Client: The target is a type II toxin-antitoxin system RelE family toxin from Rothia nasimurium: MAYKVTLSRQAEKFLDRLLVGDRNSALDIHRALKELAENPRPIGSQKLEGSKNSYRIKVKVYRVLYRIDGDRIVVEVFKIGHRREVYRGL

The starting nanobody is: QVQLVESGGGLVQAGGSLRLSCAASGLTYRPNLMGWFRQAPGKEREFVAAINTGGETDYADSVKGRFTISRDNSKNTQYLQMNSLKPEDTAVYYCAALTYSSSDVAGLYVYWGQGTQVTVSS

Co-folded model of the target and the binder:
């Protein structure tokens, strides 16, 4: 059963800006999000240190931070950003 | 269903101007990205310009400073103002739209128009 993949407002805004600033990477991120719908813990996914249910995947220099809600069959992408910036405020 | 319809193409002399329009119908969401590509005979389709929902833009180096993309989100319509046209701008121009839902991003779609001919004579 495929998971529904949702974006926070921050993640949506980042991705929308990336579509004009680094379009190929934005499309790569979309492909990775589509794969999360089929497998929310793909190879290379890593649980975030100190978290119960938060994970990250890498797409080039970008990171996608997400939570898995198995009961609702939802992947919630709560942040997308550059590797140097994305972990701030966690 | 979803249709993108280009208009405004035609024949123009070098140094002239044209304004292309692209109207999208059948979309339930505002496109996240709208843009233009072009293809000259015997060449690959190449990127021209794009604009996101926030009005941020990107241009190919070959058209920067001469072409301006804009969009009217209330009509799901985008425009390409082409100034200082050159014979090398001769091509079929295609509008494109990319859309997804933030409540389920697995449904990403790209739509293309049929194309409109732009011919710049010397």
């Amino acid at each position: 059963m495929a998971y529904k993949v949702t974006l926070s407002r921050q993640a949506e805004k980042f991705l929308d800006r990336l579509l004009v600033g680094d379009r190929n990477s934005a499309l790569d991120i979309h492909r990775a999000l589509k794969e999360l719908a089929e497998n929310p813990r793909p190879i290379g996914s890593q649980k975030l240190e100190g978290s119960k249910n938060s994970y990250r995947i890498k797409v080039k220099v970008y990171r996608v931070l997400y939570r898995i809600d198995g009961d609702r069959i939802v992947v919630e992408v709560f942040k997308i950003g550059h590797r140097r910036e994305v972990y701030r405020g966690l | 269903q979803v249709q993108l319809v280009e208009s405004g193409g035609g024949l123009v002399q070098a140094g002239g101007s044209l304004r292309l329009s692209c109207a999208a119908s059948g979309l339930t969401y505002r496109p996240n990205l709208m843009g233009w590509f072009r293809q000259a005979p015997g060449k690959e389709r190449e990127f021209v310009a794009a604009i996101n929902t926030g009005g941020e833009t990107d241009y190919a180096d070959s058209v920067k400073g001469r072409f301006t993309i804009s969009r009217d989100n209330s009509k799901n319509t985008q425009y390409l103002q082409m100034n200082s046209l050159k014979p090398e701008d001769t091509a079929v121009y295609y509008c494109a739209a990319l859309t997804y839902s933030s409540s389920d991003v697995a449904g990403l779609y790209v739509y293309w128009g049929q194309g409109t001919q732009v011919t710049v004579s010397s």

Where do they meet?

Consultant: On the target's strand from Lys4 to Leu7 and its helical residues between Arg9 and Lys34. Numbering is sequential along each chain, not an antibody scheme, and every mutation is in the nanobody. All structures and binding effects here come from computation rather than measurement.

Client: Ser102 in CDR3 makes a backbone hydrogen bond with target Leu7 and packs against Glu12. Is binding enhanced by mutating serine 102 to lysine?

Consultant: Yes, it is predicted to be enhanced, and this becomes the template, the best design so far. Both contacts persist. A positive charge near the target's Glu12 probably helps, though no salt bridge appears.

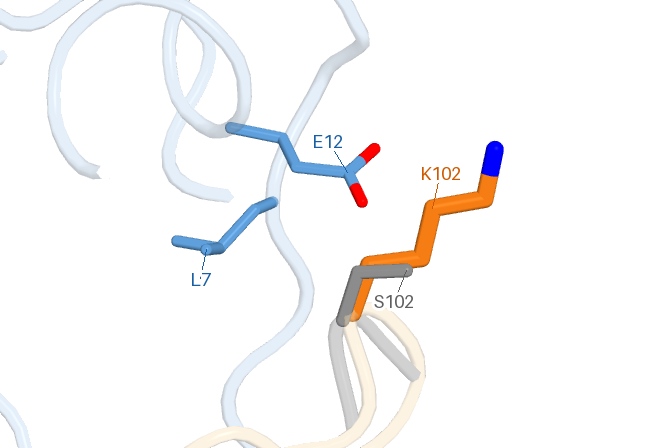
Serine 102 to lysine beside target Leu7 and Glu12, with the old side chain gray, the new one orange and target residues blue. Here and below, any dashes link polar atoms that lie close in one sampled model; only those that persist from model to model count as bonds in the text.

Client: Consider leucine 98 to isoleucine with valine 105 to isoleucine, both in CDR3. Leu98 touches target Leu19; Val105 pairs backbones with target Val5 and nestles against its Leu7 and Leu33. Does this raise, lower or preserve binding?

Consultant: It lowers predicted binding sharply. No reliable pose emerges, so crowding at 105 is only a guess.

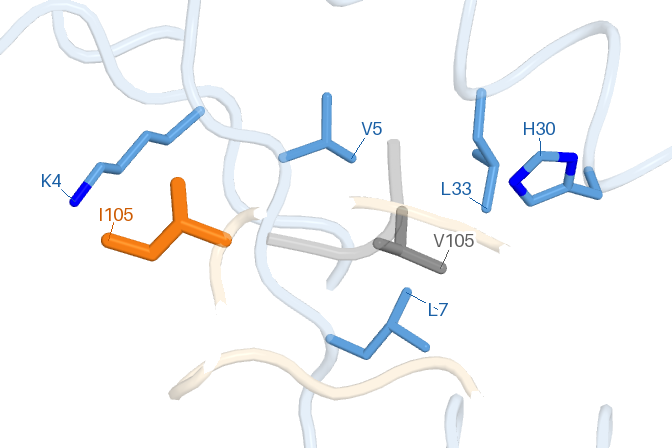
Valine 105 to isoleucine, overlaid on the earlier pose, near target Val5, Leu7 and Leu33.

Client: Asp58 in CDR2 touches target Val20 and salt-bridges Arg23, while Leu108 in CDR3 rests on target His30. If we change aspartate 58 to glutamate and leucine 108 to glycine, do we lose affinity?

Consultant: No, we are predicted to gain it, and both enter the template. Glu58 keeps both contacts. The backbones of Gly108 and Ala106 hydrogen-bond to target Lys34, and Asp104 salt-bridges target Lys4. Shedding bulk may let the loop settle, though either mutation could be responsible.

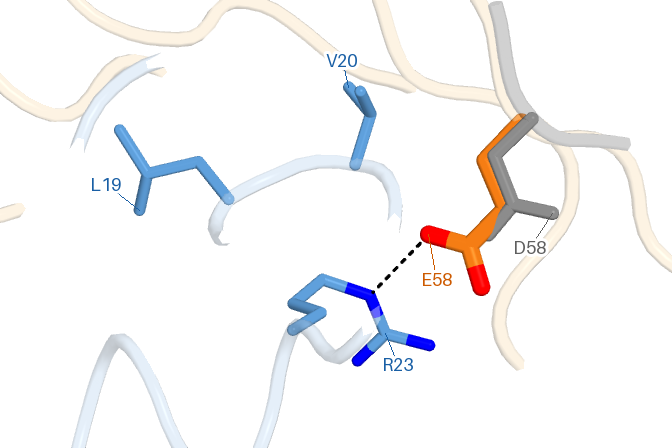
Aspartate 58 to glutamate beside target Leu19, Val20 and Arg23.

Client: Can you tell me whether threonine 53 to arginine, tyrosine 100 to isoleucine and valine 110 to aspartate together improve or worsen binding? Thr53 in CDR2 hydrogen-bonds to target Asp16; in CDR3, Tyr100 lies against target His30 and Val110 has no steady partner.

Consultant: They improve predicted binding, and all three are carried forward. Arg53 salt-bridges target Glu12 and Asp16, and Ile100 adds target Leu15. Asp110 stays unengaged, and Asp104 loses its bridge. Charge pairing and nonpolar packing are both plausible contributors.

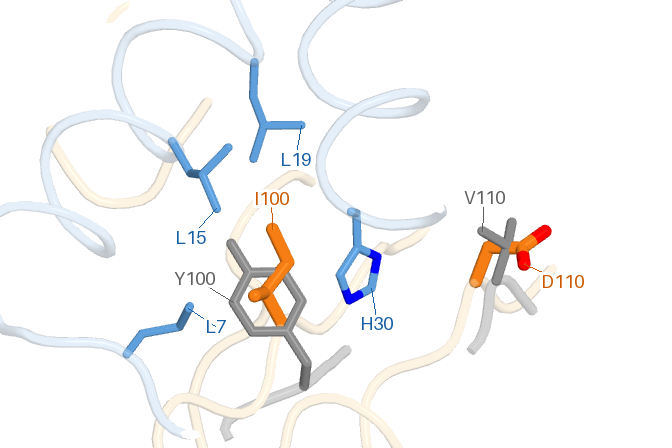
Tyrosine 100 to isoleucine and valine 110 to aspartate, with target Leu15, Leu19 and His30.

Client: Thr99 in CDR3 only grazes target His30. Is threonine 99 to serine an upgrade or a downgrade?

Consultant: A predicted downgrade. Ser99 grazes it too, but neighboring Ile100 loses target Leu15. Threonine's branched side chain may help shape the loop.

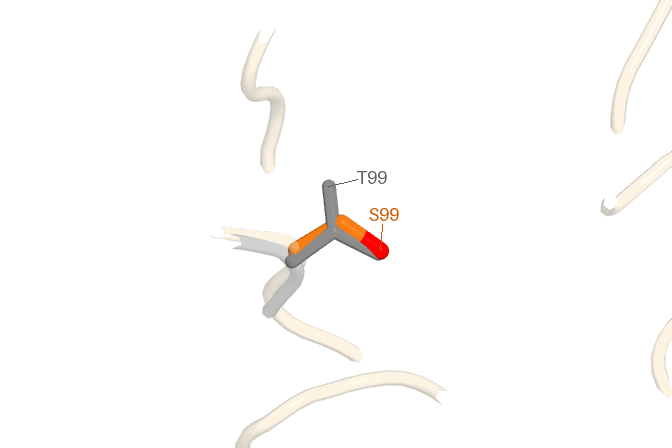
Threonine 99 to serine, with no target residue close enough to draw.

Client: Thr57 in CDR2 brushes target Val20, and Asp104 in CDR3 packs against target Lys4. Is binding enhanced by threonine 57 to isoleucine plus aspartate 104 to glutamate?

Consultant: No, the prediction is greatly diminished binding. Ile57 remains peripheral, Glu104 only skims the target strand, and Val105 and Gly108 lose target Lys34. Some packing appears elsewhere, but the longer acid may unsettle the loop.

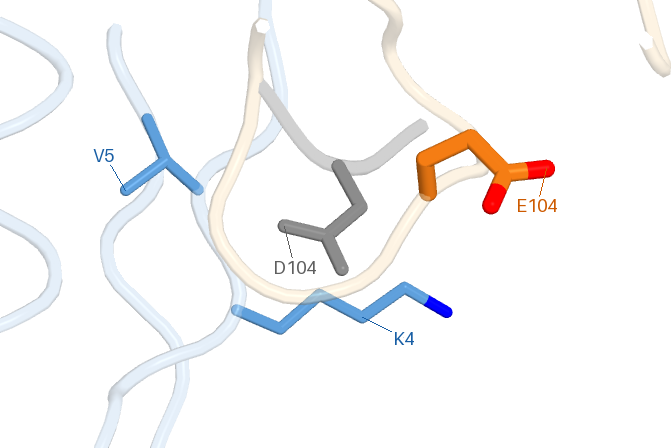
Aspartate 104 to glutamate beside target Lys4 and Val5.

Client: Consider arginine 53 to lysine, leucine 98 to phenylalanine and threonine 99 to methionine. The old residues respectively bridge target Glu12 and Asp16, touch Leu19 and graze His30. What happens to binding?

Consultant: It is predicted to fall steeply. Lys53 bridges only target Glu12, Phe98 trades target Leu19 for Leu27, and Met99 adds nothing. Arginine's broad charged group may span two acids better, though this candidate doesn't isolate that.

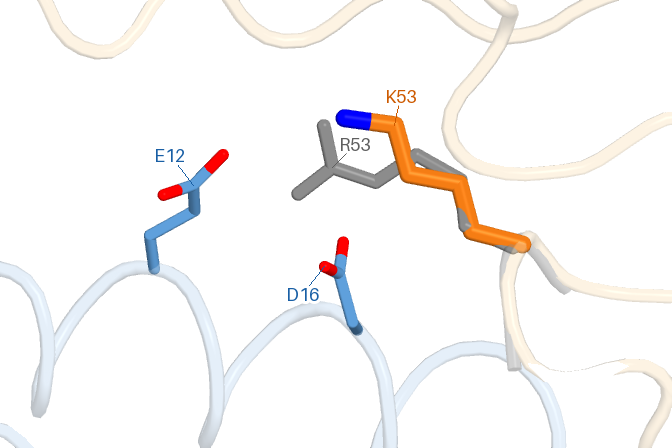
Arginine 53 to lysine beside target Glu12 and Asp16.

Client: Leu98 still contacts target Leu19, and Gly107 in CDR3 has no steady partner. If we change leucine 98 to isoleucine and glycine 107 to aspartate, do we lose affinity?

Consultant: No, predicted affinity rises, and both join the template. Ile98 reaches target Leu19 and Leu27, the nanobody's Leu33 picks up target Arg23, and Asp107 makes no lasting contact. Fuller nonpolar packing may explain it. This also casts suspicion on Ile105 in the earlier pairing, although the template has since changed.

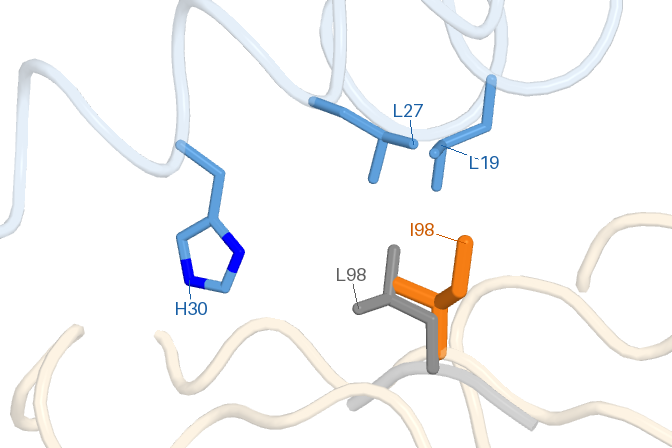
Leucine 98 to isoleucine beside target Leu19, Leu27 and His30.

Client: Do leucine 33 to valine, threonine 57 to lysine and valine 105 to tyrosine improve or worsen binding? The nanobody's Leu33, in CDR1, covers target Leu19 and Arg23; Thr57 brushes target Val20; Val105 sits among target Val5, Leu7, Leu33 and Lys34.

Consultant: They worsen predicted binding severely, leaving no trustworthy pose. Tyrosine may be too large for valine's niche, but the other mutations could contribute.

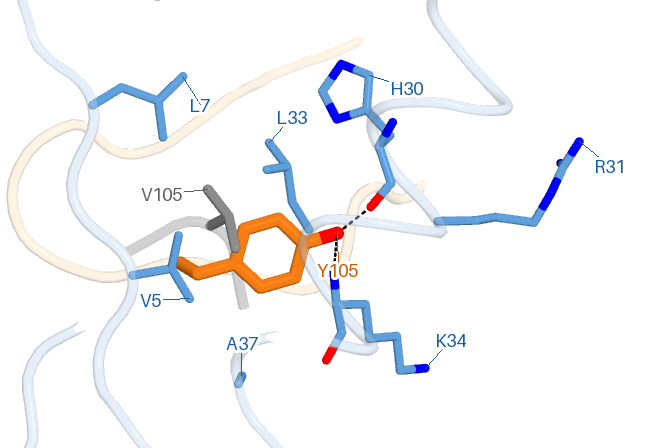
Valine 105 to tyrosine amid target Val5, Leu7, Leu33 and Lys34.

Client: Lys102 bonds to target Leu7 through its backbone and lies against Glu12. Is lysine 102 to leucine an upgrade or a downgrade?

Consultant: A large predicted downgrade. Leu102 keeps both contacts, so they don't explain it. Probably a greasy side chain suits the target's acidic Glu12 less than a positive one.

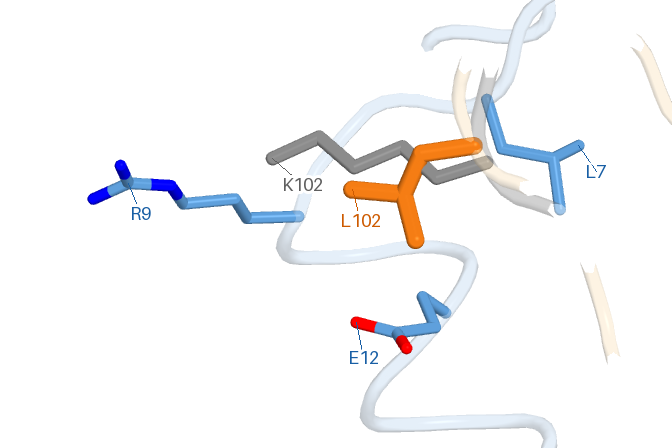
Lysine 102 to leucine beside target Leu7, Arg9 and Glu12.

Client: Arg53 bridges target Glu12 and Asp16, Glu58 bridges target Arg23, and Ser103 in CDR3 skims the target strand. Is binding enhanced by arginine 53 to asparagine, glutamate 58 to leucine and serine 103 to leucine?

Consultant: No, it is much diminished in the model. Asn53 hardly reaches target Asp16, Leu58 retains only target Val20, and Leu103 gains nothing. Losing those salt bridges is the likely cost.

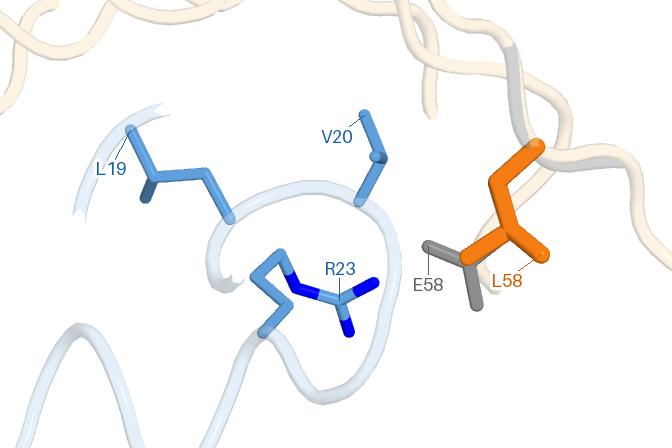
Glutamate 58 to leucine beside target Leu19, Val20 and Arg23.

Client: Consider leucine 33 to methionine, where the nanobody covers target Leu19 and Arg23. Does it raise, lower or preserve binding?

Consultant: It preserves predicted binding, and the template keeps leucine. Met33 holds both contacts, and framework Phe37 also meets target Arg23. A flexible nonpolar chain of similar size seems to do the same job.

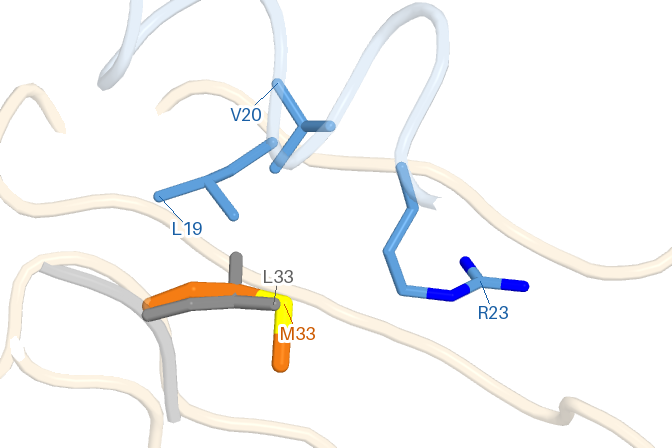
Leucine 33 to methionine beside target Leu19, Val20 and Arg23.

Client: In CDR3, Ser101 and Ser103 lightly touch the target strand, while Val105 pairs with it. If we change serine 101 to leucine, serine 103 to lysine and valine 105 to tryptophan, do we lose affinity?

Consultant: Yes, predicted affinity falls heavily. Leu101 packs against target Leu7 and Glu12, but Lys102 loses both. Trp105 gives up the backbone pairing and lies against target Lys4, Val5 and Ala37. Its bulk may push the loop out of position.

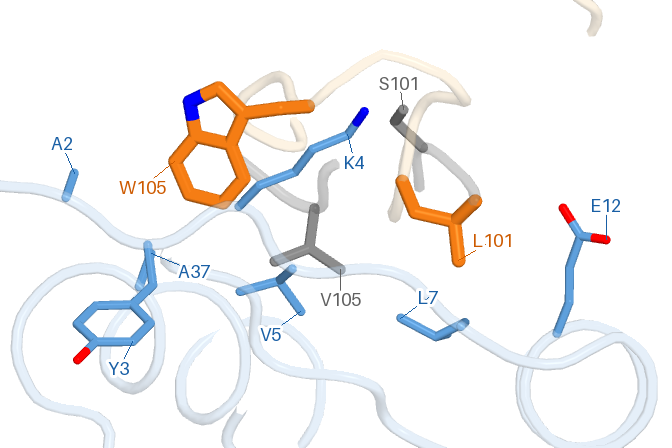
Valine 105 to tryptophan and serine 101 to leucine, with the old binder overlaid on the new pose, near target Val5, Leu7, Glu12 and Ala37.

Client: Asn32 in CDR1 hydrogen-bonds to target Asp16, and Lys102 and Val105 grip the target strand. Do asparagine 32 to glutamate, lysine 102 to valine and valine 105 to leucine improve or worsen binding?

Consultant: They worsen it greatly in the prediction, and no dependable pose remains. Glu32 might repel target Asp16, Val102 lacks lysine's charge and Leu105 may crowd its niche; I can't separate these.

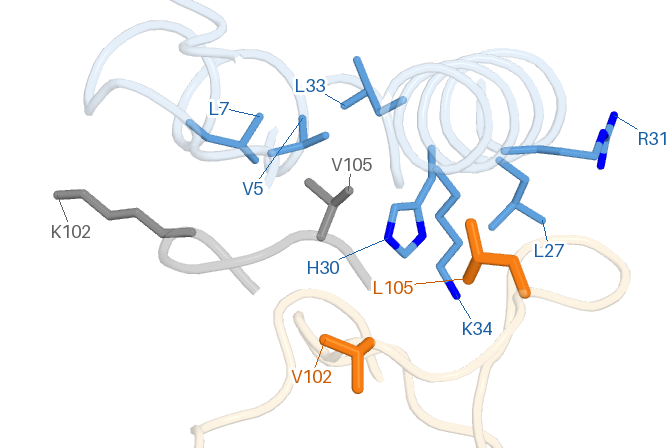
Valine 105 to leucine and lysine 102 to valine, overlaid on the earlier pose, near target Val5, Leu7 and Leu33.

Client: Ile51 in CDR2 just brushes target Val20, and Ile98 covers target Leu19 and Leu27. Is isoleucine 51 to asparagine with isoleucine 98 to aspartate an upgrade or a downgrade?

Consultant: A steep predicted downgrade, with the pose uncertain. Burying an acid against leucines is probably costly, and Asn51 might disturb the nanobody's own core.

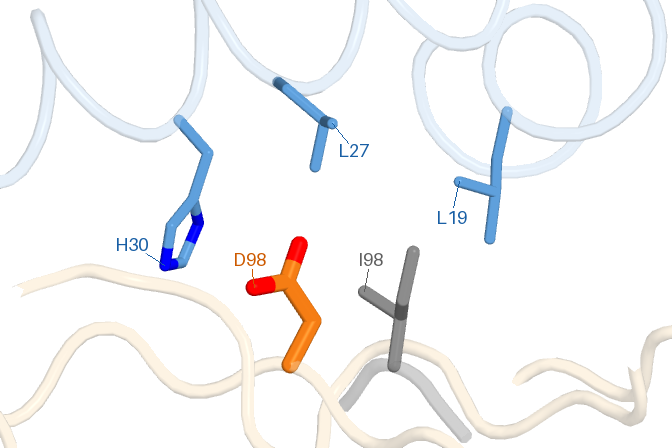
Isoleucine 98 to aspartate beside target Leu19, Leu27 and His30.

Client: Tyr109 in CDR3 makes glancing contact with target Lys34. Is binding enhanced by tyrosine 109 to glutamate?

Consultant: No, predicted binding is essentially unaltered, so the template stands. Glu109 forms no salt bridge and seems too peripheral to matter.

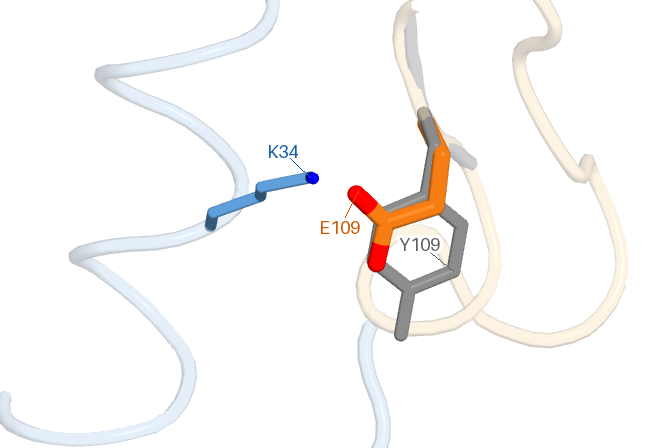
Tyrosine 109 to glutamate beside target Lys34.

Client: Consider lysine 102 to tyrosine with aspartate 104 to methionine. Lys102 holds target Leu7 and Glu12, and Asp104 touches target Lys4. Which way does binding go?

Consultant: Far down, in the prediction. Tyr102 only skims target Val5 and Thr6, Met104 loses contact, and Val105 loses its backbone pairing along with target Leu7 and Leu33. Replacing both charges with bulky neutral groups apparently dislodges the loop.

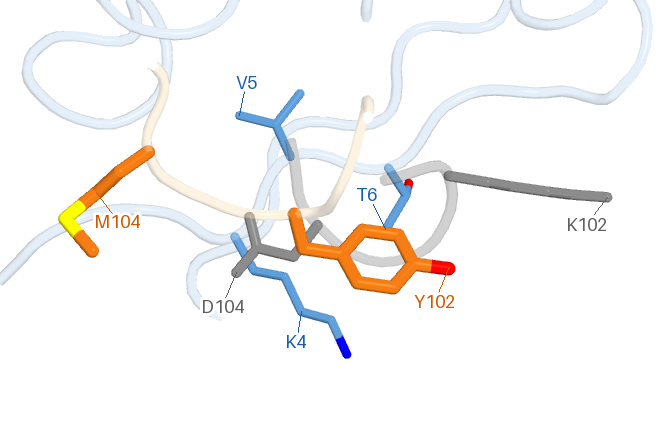
Lysine 102 to tyrosine and aspartate 104 to methionine, with the old binder overlaid on the new pose, near target Lys4, Val5 and Thr6.

Client: Ile100 packs against target Leu15 and His30, and Ser101 grazes target Leu7. If we change isoleucine 100 to leucine and serine 101 to glutamate, do we lose affinity?

Consultant: Yes, predicted affinity drops sharply. Leu100 keeps both partners, Glu101 has none, and the nanobody's Leu33 loses target Arg23. These small shifts don't explain much; an added acid near the target's acidic patch may be unfavorable.

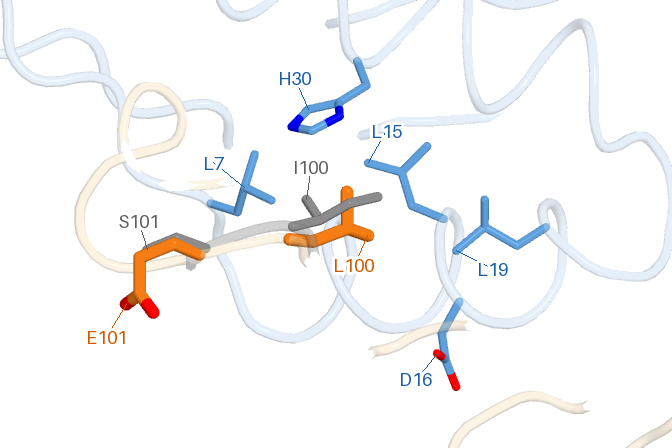
Isoleucine 100 to leucine and serine 101 to glutamate near target Leu7, Leu15, Asp16 and His30.

Client: Do glutamate 56 to aspartate, aspartate 104 to asparagine and glycine 108 to arginine improve or worsen binding? Glu56 in CDR2 brushes target Arg17 and Val20, Asp104 touches target Lys4, and Gly108's backbone bonds to target Lys34.

Consultant: They worsen predicted binding. Asp56 stays marginal and Asn104 gains a hydrogen bond to target Val5's backbone, but Arg108 trades the Lys34 bond for packing against target His30. Ile98 and Ile100 lose target Leu27 and Leu15, respectively. Bulk at 108 may prop the loop away.

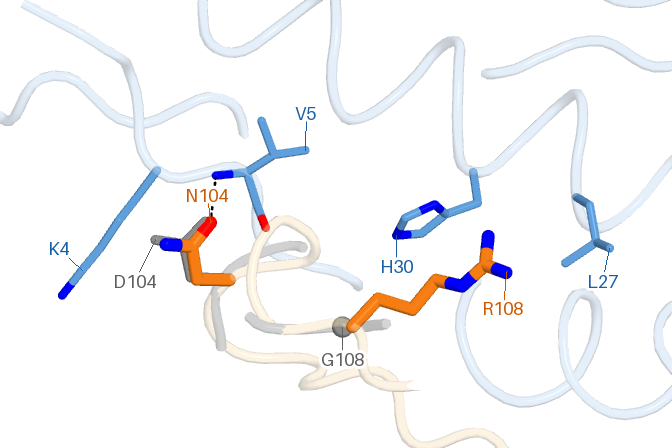
Aspartate 104 to asparagine and glycine 108 to arginine near target Lys4, Val5, Leu27 and His30.

Client: Which design comes out best overall?

Consultant: The template carrying Arg53, Glu58, Ile98, Ile100, Lys102, Asp107, Gly108 and Asp110. It is predicted to bind far better than the start, with a confidently modelled interface: QVQLVESGGGLVQAGGSLRLSCAASGLTYRPNLMGWFRQAPGKEREFVAAINRGGETEYADSVKGRFTISRDNSKNTQYLQMNSLKPEDTAVYYCAAITISKSDVADGYDYWGQGTQVTVSS

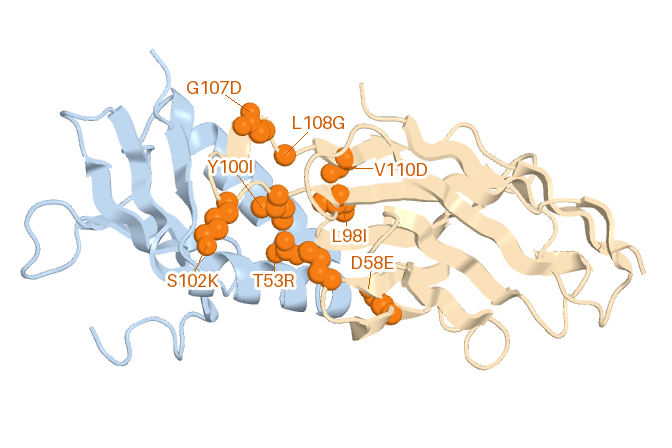
The whole final complex, with the target pale blue, the nanobody pale orange and side chains that differ from the start as orange spheres.

Client: So what does this target want from a binder?

Consultant: The predictions favor a CDR3 that pairs with the target's strand through the backbones of 102 and 105, with lysine at 102 and a compact valine at 105. They favor aliphatic cover for the target's helices: isoleucines at 98 and 100 against its Leu15, Leu19, Leu27 and His30, and leucine or methionine at nanobody position 33.

Around that, they favor matched polar groups: Arg53 for target Glu12 and Asp16, Asn32 and Asn52 for target Asp16, Glu58 for target Arg23, and Asp104 by target Lys4. Thr99 and a small Gly108 seem to help the loop sit close.

Avoid leucine at 102, serine at 99, anything larger than valine at 105, an acid at 98, and removing the salt bridges at 53 and 58. Only the first two were tried alone, so the rest are inferences from combined mutations.